# Antibody Fv mutations against Hyperthermus butylicus RNA-free ribonuclease P

Target, RNA-free ribonuclease P: MAEARLQRLLRVYVLDTSALTDTRLRSLLGSGSLDEAVRRFAELIASVRIAYGVEVYMPPTVYEEARRFLLSNGVTVQSFEALAAWITIKPPTRHEIRIPASIVRDYVEEVRARLARGLRVAEEHVRRAFEAGGLYAAETASREARREKLGAIIRGLRERYREATRHGMLDSVEDLDAVLLALEVRGVLVSNDEGVRRFAEALGVISIDPPKFISVLQGLLRHSKTGGVAREEAHSTS

Starting heavy and light chains, each numbered sequentially: VH: EVQLLESGGGLVQPGGSLRLSCAASGFTFSDYAMSWVRQAPGKGLEWVSAISGSGGYTYYADSVKGRFTISRDNSKNTLYLQMNSLRAEDTAVYYCARHYEGVDSYYFDYWGQGTLVTVSS VL: NFMLTQPHSVSESPGKTVTISCTRSSGSIASNYVQWYQQRPGSSPTTVIYEDDQRPSGVPDRFSGSIDSSSNSASLTISGLKTEDEADYYCQSYDYSNLVVFGGGTKLTVL

Structure prediction before any mutation:
């Protein structure tokens, strides 16, 4: 038998946006379209809620982000609302949540390291812009062509800077809300975002990726069909 | 040359309906999101509604939600605004505006000349 | 929802420099791009600044845009002011919910 503590951890989940935008959802749910995958996900969540009382939570900030993404990518309002009906939308109680100072210190040190990487990206792109300026000075390039080249370098800087400083780090309020809610409700965080999961685990929040989440829920339903409900019911005398 | 030409404005009584059109030319219409932006006489600009290039997604300001419907016919290169349950505060010049290319761009790079809607008894 | 607050009017002499402010009421000014539009009397708006500080082709380099996170504001600066710059100026931004907001507009008078 799983311990009461382990069974409790299997009953409460918090989704971040990546749990709904993971590109593997269609194949994991055996679906040809994202709309069908969302409907099957809704059915899965509903089934485990009914059979085992499994609770799935989402902060309002994550809900709005996920809704915008899914509707923009061909999910019908009806399919999204069918999913949302089985998810509890709850804001974290931010004023009451406490975070250890050592976790904040570690986060600050990671930010400093990433800012240093960002500075190196910026220096590289300044050098590229200086070199490009030399080439255009040696050629009779138009003023517009030079501005287009400079624009391309700046866009590359912005992209590379964002990647160097933000990739793999908790950097949005939506992701923070998911972590805080998971801490508050003592739930398992479902996310494929490395930075979000690292921050959550530093706070003692257990996290799993969306494929593992789906596998766990499907396993619960298989167990239920064979009479292995969470209460460990006595076998029938047929 | 990009051109946007609004039409369909006029005088209408409160509670009435009106349909605005915006004829687009000089670009691949279906590639661009479009907006309606209005300006009451002597007042500032107010965004009204937006529609995606395919027409699959629509957005509305709170002041018009439930009363106005944005649509497009990409085969006719035409943007529409159906205005129902009109109120005096809907009196304005209505501009058709093109979104700058890219994903969620809310930079309006081309504007039409506008069409006047007057809601008065 | 958020608001963008602009001064109602500003005035300055030809050849001088004017700055028009645009203050965001909630959320960070830096989170979403700011655009600036010029509207001359009887005309449709035209863009003078997009994406905080970018000029469309054909807009003179005496027009510049900036943002200031400490005051949560954007600014349009027009140097070498000319009589043809007399117009209404609107800032504009947006948020995650695809809400588009214009500032109240600033009438620039060139004396």
């Amino acid at each position: 038998m799983a311990e009461a503590r382990l069974q409790r951890l299997l009953r409460v989940y918090v989704l971040d946006t990546s749990a709904l935008t993971d590109t593997r959802l269609r194949s994991l749910l055996g679906s040809g379209s994202l709309d069908e995958a969302v409907r099957r996900f809704a059915e899965l969540i509903a089934s485990v809620r009914i059979a085992y009382g499994v609770e799935v939570y989402m902060p309002p900030t994550v809900y709005e982000e996920a809704r915008r993404f899914l509707l923009s990518n061909g999910v019908t309002v009806q399919s999204f609302e069918a999913l949302a009906a089985w998810i509890t939308i709850k804001p974290p109680t931010r004023h009451e949540i406490r975070i250890p100072a050592s976790i904040v210190r570690d986060y600050v040190e990671e930010v400093r390291a990433r800012l240093a990487r960002g500075l190196r990206v910026a220096e590289e792109h300044v050098r590229r812009a200086f070199e490009a300026g030399g080439l255009y000075a040696a050629e009779t390039a138009s003023r517009e062509a030079r501005r287009e080249k400079l624009g391309a370098i700046i866009r590359g800087l912005r992209e590379r800077y964002r990647e160097a400083t933000r990739h793999g780090m908790l950097d949005s309020v939506e992701d923070l809300d998911a972590v805080l809610l998971a801490l508050e409700v003592r739930g398992v965080l479902v996310s494929n975002d490395e930075g979000v999961r690292r921050f959550a685990e530093a706070l003692g929040v257990i996290s799993i990726d969306p494929p593992k989440f789906i596998s766990v829920l499907q396993g619960l339903l298989r167990h239920s069909k064979t009479g292995g409900v969470a209460r460990e019911e006595a076998h029938s005398t047929s | 040359e990009v051109q946007l030409l609004e039409s369909g404005g006029g005088l209408v009584q409160p509670g009435g309906s009106l349909r605005l059109s915006c004829a687009a030319s000089g670009f691949t219409f279906s590639d661009y999101a479009m907006s309606w932006v209005r300006q009451a006489p002597g007042k500032g600009l107010e965004w009204v509604s937006a529609i995606s290039g395919s027409g699959g997604y629509t957005y509305y300001a709170d002041s018009v939600k439930g009363r106005f419907t944005i649509s497009r016919d990409n085969s006719k290169n035409t943007l529409y605004l159906q205005m129902n349950s009109l109120r005096a505060e809907d009196t304005a010049v209505y501009y058709c505006a093109r979104h700058y290319e890219g994903v969620d761009s809310y930079y309006f790079d081309y504007w039409g000349q506008g069409t006047l809607v007057t809601v008065s008894s | 929802n958020f608001m963008l607050t602009q001064p109602h009017s500003v005035s300055e002499s030809p050849g001088k420099t004017v700055t028009i402010s645009c203050t965001r009421s909630s959320g960070s000014i830096a989170s979403n791009y700011v655009q600036w539009y010029q509207q001359r009397p009887g005309s449709s708006p035209t863009t003078v600044i997009y994406e905080d500080d970018q000029r469309p082709s054909g807009v003179p380099d005496r027009f510049s845009g900036s943002i200031d996170s400490s005051s949560n504001s954007a600014s349009l600066t027009i140097s070498g002011l000319k009589t043809e710059d007399e117009a209404d100026y609107y800032c504009q931004s947006y948020d995650y919910s695809n809400l588009v907001v214009f500032g109240g507009g600033t009438k620039l008078t060139v004396l």

All structures and binding outcomes below were predicted from models of the interface, and none was measured.

## Heavy Y57W, D104R and S105D; light S28D

Heavy Y57W, D104R and S105D with light S28D: no change in predicted binding. Neither this candidate nor the starting design could be placed reliably on the target, and the start remained the incumbent.

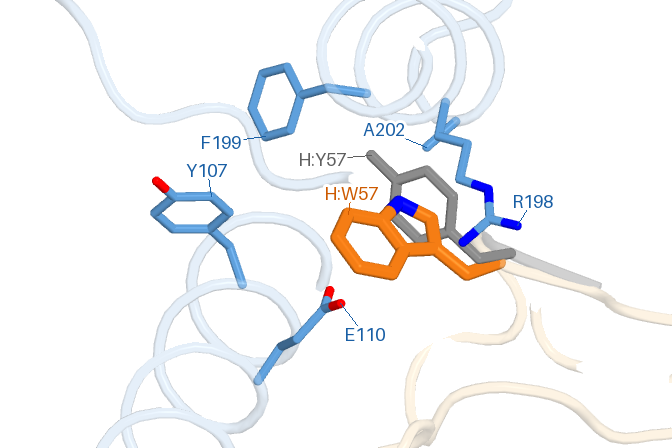
Heavy Y57W near target Tyr107, Glu110 and Phe199, with the old binder laid onto the new pose (old side chain gray, new orange, target residues blue). The close-ups each come from a single predicted structure, whose polar contacts are dashed; the discussion ignores those that don't recur across predictions.

## Heavy Y100S and S105D

Carrying heavy Y100S and S105D, the binder was predicted to attach as poorly as before. These CDR-H3 mutations left its position uncertain and were dropped.

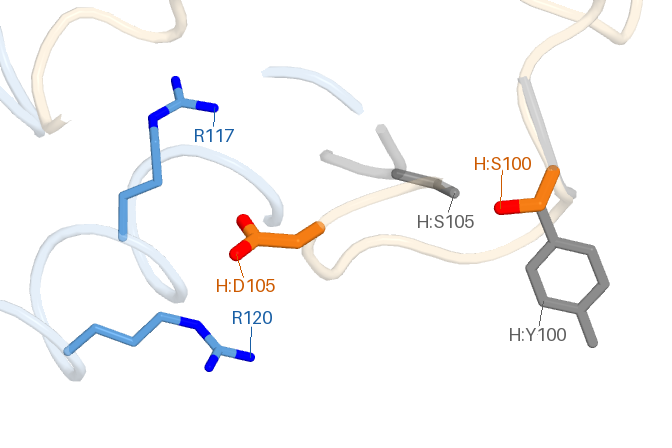
Heavy Y100S and S105D near target Arg117 and Arg120, with the old binder overlaid on the new pose.

## Heavy Y57F; light S28D

Heavy Y57F and light S28D left predicted binding equally poor. With no dependable pose, there were no contacts to interpret, and the incumbent stood.

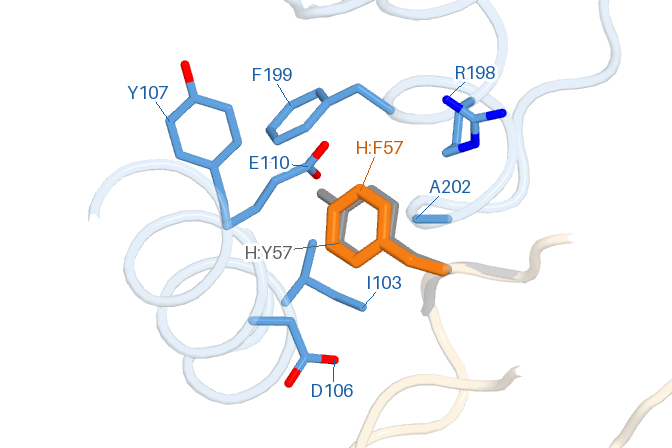
Heavy Y57F near target Ile103, Tyr107 and Phe199, with the old binder overlaid on the new pose.

## Light S28D and S31D

The computed effect of light S28D and S31D on binding was neutral. Acidifying CDR-L1 was not enough to settle the binder on the target, and the pair was set aside.

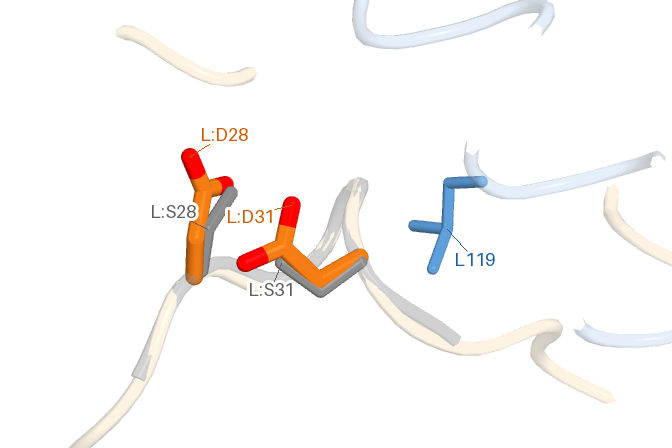
Light S28D and S31D near target Leu119, with the old binder overlaid on the new pose.

## Heavy T58K and D104P; light G27K, S28D and S31D

Heavy T58K and D104P with light G27K, S28D and S31D were predicted to be a large improvement, and this candidate became the incumbent.

A defined pose emerged. In CDR-L1, light Asp28 and Asp31 formed salt bridges with target Arg128, while light Lys27 paired with target Glu163 despite lying near target Arg160. In CDR-H2, heavy Lys58 made a backbone hydrogen bond with target Arg198. Heavy Pro104 had no persistent contact, though proline may have constrained CDR-H3. The aspartates had not sufficed on their own, so at least one other mutation probably mattered.

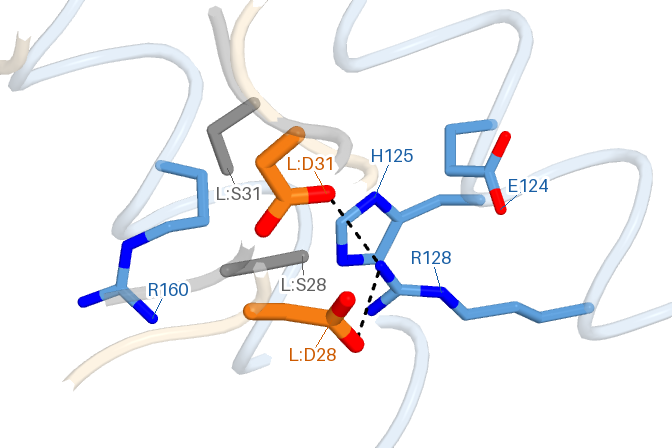
Light S28D and S31D near target Glu124, Arg128 and Arg160, with the old binder overlaid on the new pose.

## Heavy P104R and S105D

Heavy P104R and S105D: a far worse predicted binder, which was discarded. Neither old residue had engaged the target steadily. Heavy Arg104 formed a salt bridge with target Glu110 but lay near target Arg114 and Arg117, and heavy Asp105 only grazed the latter. Heavy Tyr57 lost its packing against target Asp106 and Glu110, and heavy Lys58 lost its hydrogen bond. Repulsion and a disturbed CDR-H2 may have outweighed the new bridge.

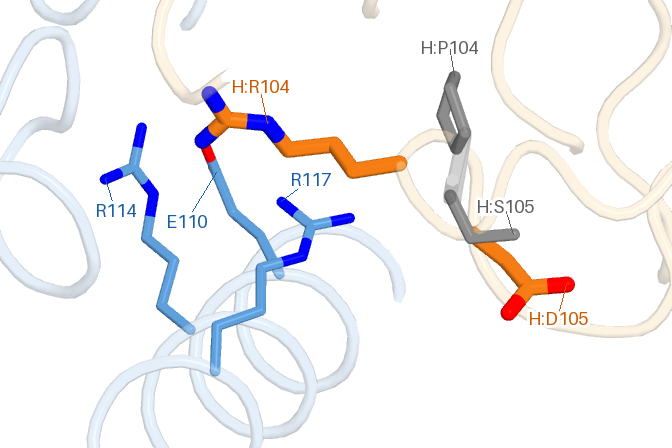
Heavy P104R and S105D with target Glu110, Arg114 and Arg117.

## Heavy S52K

Carrying heavy S52K, the binder was expected to attach about as firmly as the incumbent, which was retained. The serine had hydrogen-bonded to target Asp106; the lysine packed against that residue and formed a salt bridge with target Glu110. Losses nearby apparently offset the gain: heavy Tyr57 left target Glu110 and Phe199, and heavy Lys58 lost its bond to target Arg198.

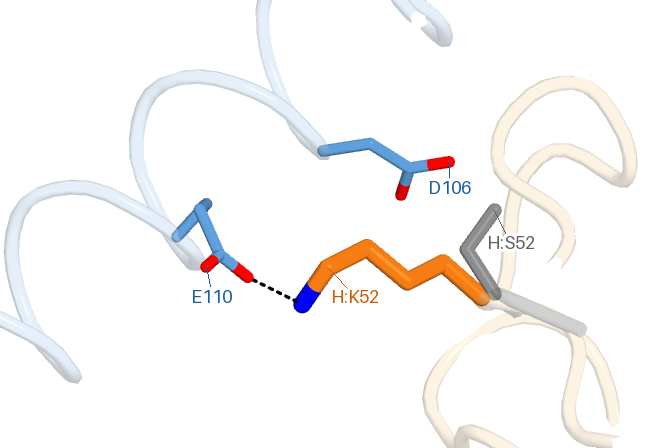
Heavy S52K with target Asp106 and Glu110.

## Heavy G56I; light D52Y

Heavy G56I and light D52Y greatly weakened predicted binding and were rejected. Heavy Gly56 had brushed target Ile103, Asp106 and Ala202, and light Asp52 in CDR-L2 had formed a salt bridge with target Arg120. The candidate had no reliable pose. Crowding by isoleucine, loss of the bridge, or both could have been responsible.

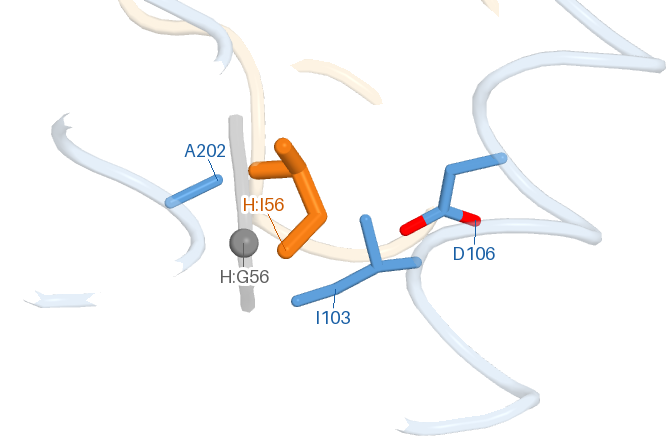
Heavy G56I with target Ile103, Asp106 and Ala202.

## Heavy P104R

The effect of heavy P104R alone on computed binding was a large reduction, so the proline stayed. Although it had made no lasting contact, replacing it left the pose uncertain. This suggested that loop shape or added positive charge mattered in this background.

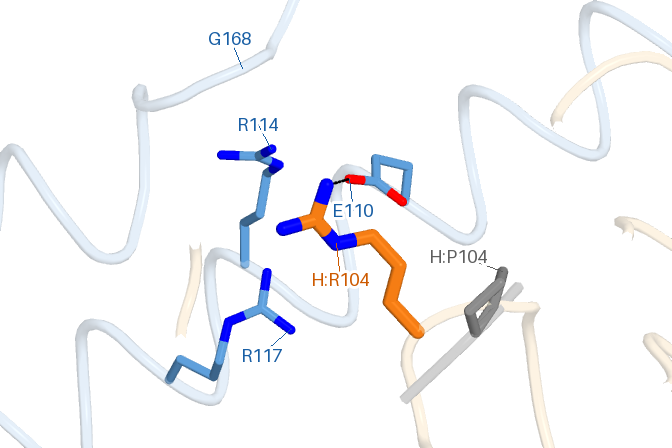
Heavy P104R with target Glu110, Arg114, Arg117 and Gly168.

## Heavy Y57F; light N98D

Heavy Y57F with light N98D was a predicted improvement, and both entered the incumbent. Like the tyrosine, heavy Phe57 lay against target Asp106, Arg198, Phe199 and Ala202, but it exchanged target Glu110 for Ile103 and Tyr107. Removing the hydroxyl plausibly suited this partly nonpolar patch. Light residue 98 in CDR-L3 had no stable contact before or after, although its contribution could not be separated.

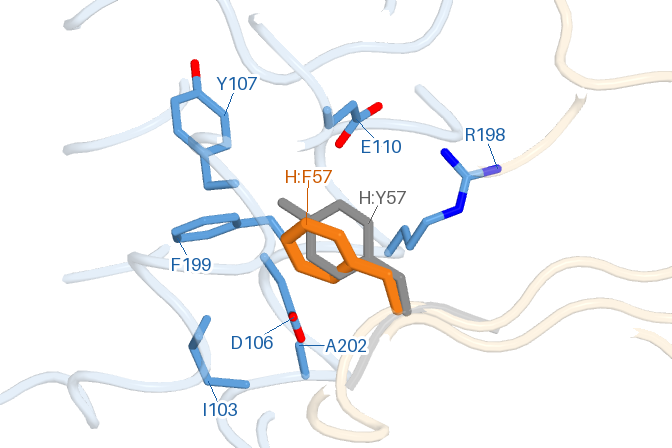
Heavy Y57F with target Ile103, Asp106, Tyr107, Glu110, Arg198, Phe199 and Ala202.

## Heavy S52K and P104R

Heavy S52K and P104R: a better predicted binder, and the new incumbent. Heavy Lys52 traded the serine's hydrogen bond to target Asp106 for a salt bridge with target Glu110. Heavy Arg104 kept the backbone hydrogen bond with target Arg117 that the proline had by then acquired, and added packing against target Ala113.

Earlier, the lysine alone had been neutral and the arginine strongly unfavorable. Their benefit therefore seemed to depend on each other or on the intervening mutations.

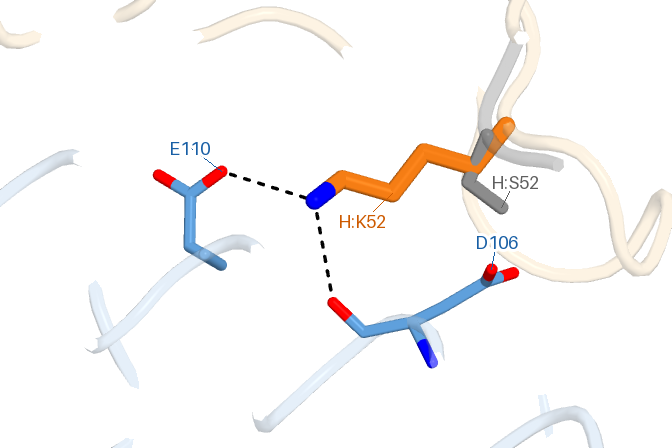
Heavy S52K with target Asp106 and Glu110.

## Heavy K52L and S54N

Carrying heavy K52L and S54N, the binder was predicted to hold about equally well, and neither was kept. Heavy Leu52 packed against target Asp106 and Glu109 but gave up the bridge to target Glu110. Heavy Asn54 preserved the serine's hydrogen bonds to target Asp106, and heavy Gly55, Gly56 and Phe57 gained backbone bonds to it, perhaps compensating.

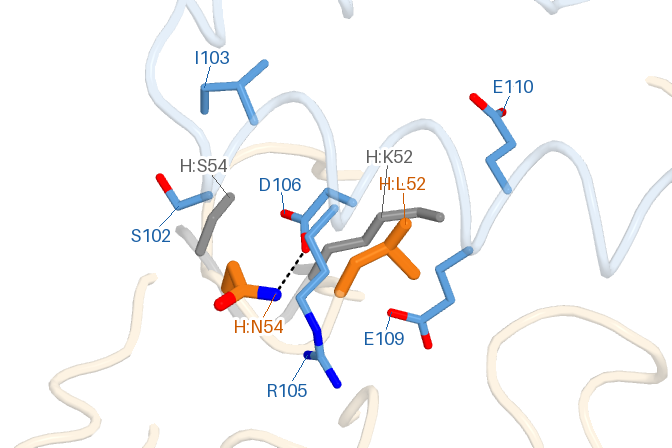
Heavy K52L and S54N with target Ser102, Arg105, Asp106, Glu109 and Glu110.

## Heavy Y100S and S105D; light D53N

Heavy Y100S and S105D with light D53N left modelled binding essentially as it was and were not adopted. None of the replaced residues had touched the target consistently. Heavy Asp105 gained a salt bridge with target Arg117, but light Tyr94 lost its packing on that arginine, possibly an even exchange.

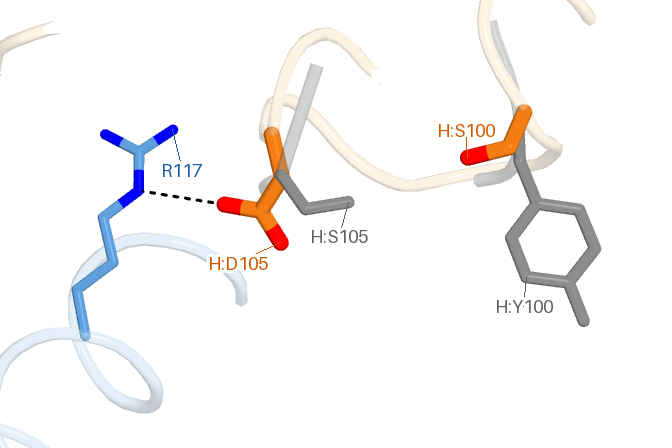
Heavy Y100S and S105D with target Arg117.

## Heavy S105D; light V100W

The predicted effect of heavy S105D and light V100W on binding was neutral, and the incumbent stood. Heavy Asp105 again paired with target Arg117 but also approached target Glu110, whose like charge may have cancelled the benefit. Light Trp100, like the valine, made no sustained contact.

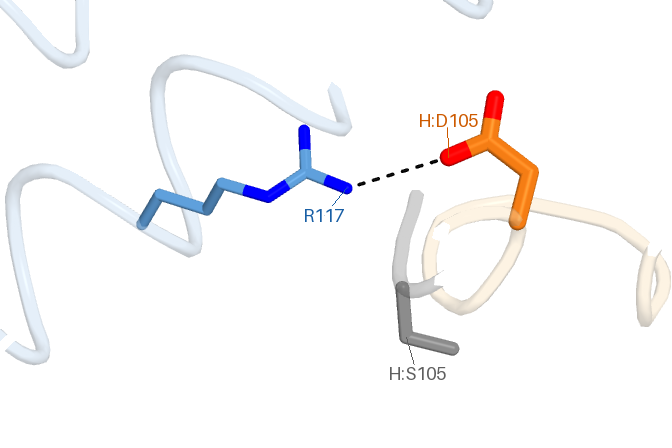
Heavy S105D with target Arg117.

## Heavy Y100P and S105D; light D53N

Heavy Y100P and S105D with light D53N were predicted to make little difference and were dropped. Heavy residue 100 and light residue 53 still lacked steady contacts. Heavy Asp105 again met both target Arg117 and Glu110, and a restored salt bridge between light Asp31 and target Arg128 brought no evident gain.

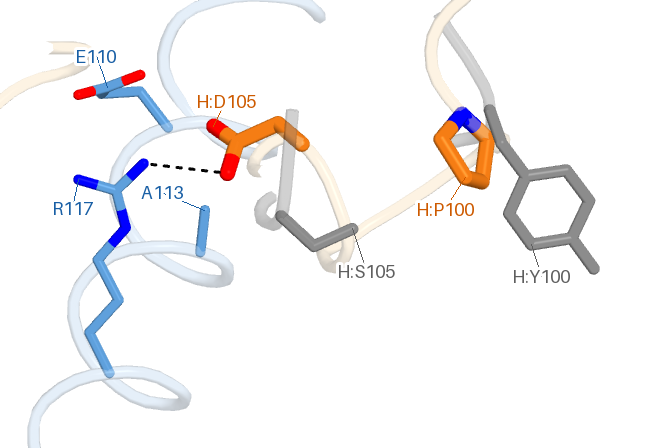
Heavy Y100P and S105D with target Glu110, Ala113 and Arg117.

## Light V100W

Light V100W: a slightly better predicted binder, which replaced the incumbent. Neither valine nor tryptophan at this CDR-L3 position steadily contacted the target. Elsewhere, heavy Gly102 gained a backbone hydrogen bond with target Glu109, heavy Val103 packed against target Ala116, and heavy Tyr106 hydrogen-bonded to target Glu110. The larger ring may have acted indirectly by repositioning CDR-H3.

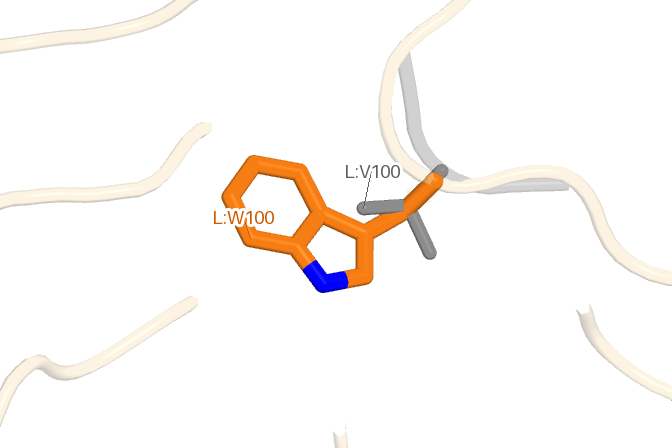
Light V100W, with no target residue near enough to be drawn.

## The accumulated mutations

The best design carried heavy S52K, Y57F, T58K and D104R with light G27K, S28D, S31D, N98D and V100W. It had a confidently modelled interface and was predicted to bind far better than the start.

Final sequences: VH: EVQLLESGGGLVQPGGSLRLSCAASGFTFSDYAMSWVRQAPGKGLEWVSAIKGSGGFKYYADSVKGRFTISRDNSKNTLYLQMNSLRAEDTAVYYCARHYEGVRSYYFDYWGQGTLVTVSS VL: NFMLTQPHSVSESPGKTVTISCTRSSKDIADNYVQWYQQRPGSSPTTVIYEDDQRPSGVPDRFSGSIDSSSNSASLTISGLKTEDEADYYCQSYDYSDLWVFGGGTKLTVL

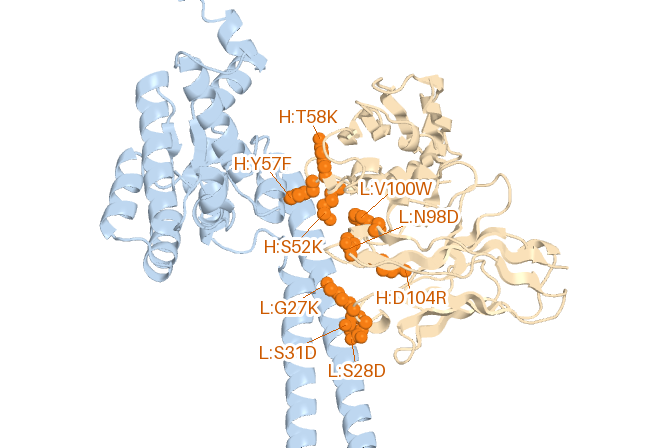
The whole final complex, with the target pale blue, the binder pale orange and side chains differing from the start as orange spheres.

On the light chain, the predictions favored complementary charges: Asp28 and Asp31 facing target Arg128, Asp31 also reaching target Arg160, Asp52 facing target Arg120, and Lys27 facing target Glu163. Light Tyr33, Tyr94 and Tyr96 supplied aromatic packing against target Arg120, Arg117 and Arg114, respectively.

On the heavy chain, they favored a nonpolar ring at 57 against target Ile103, Phe199 and Ala202, a small hydrogen-bonding side chain at 54 for target Asp106, and a backbone bond from 58 to target Arg198. Heavy Lys52 suited target Glu110, although leucine did about as well alongside heavy Asn54. Heavy Val103 and Tyr106 covered the helix around target Ala113.

The predictions disfavored combining bulk at heavy 56 with loss of the acid at light 52, and showed no gain from candidates with aspartate at heavy 105. Arginine at heavy 104 called for caution: it was favored only after heavy Ser52 had been replaced and heavy Phe57 and light Asp98 were in place.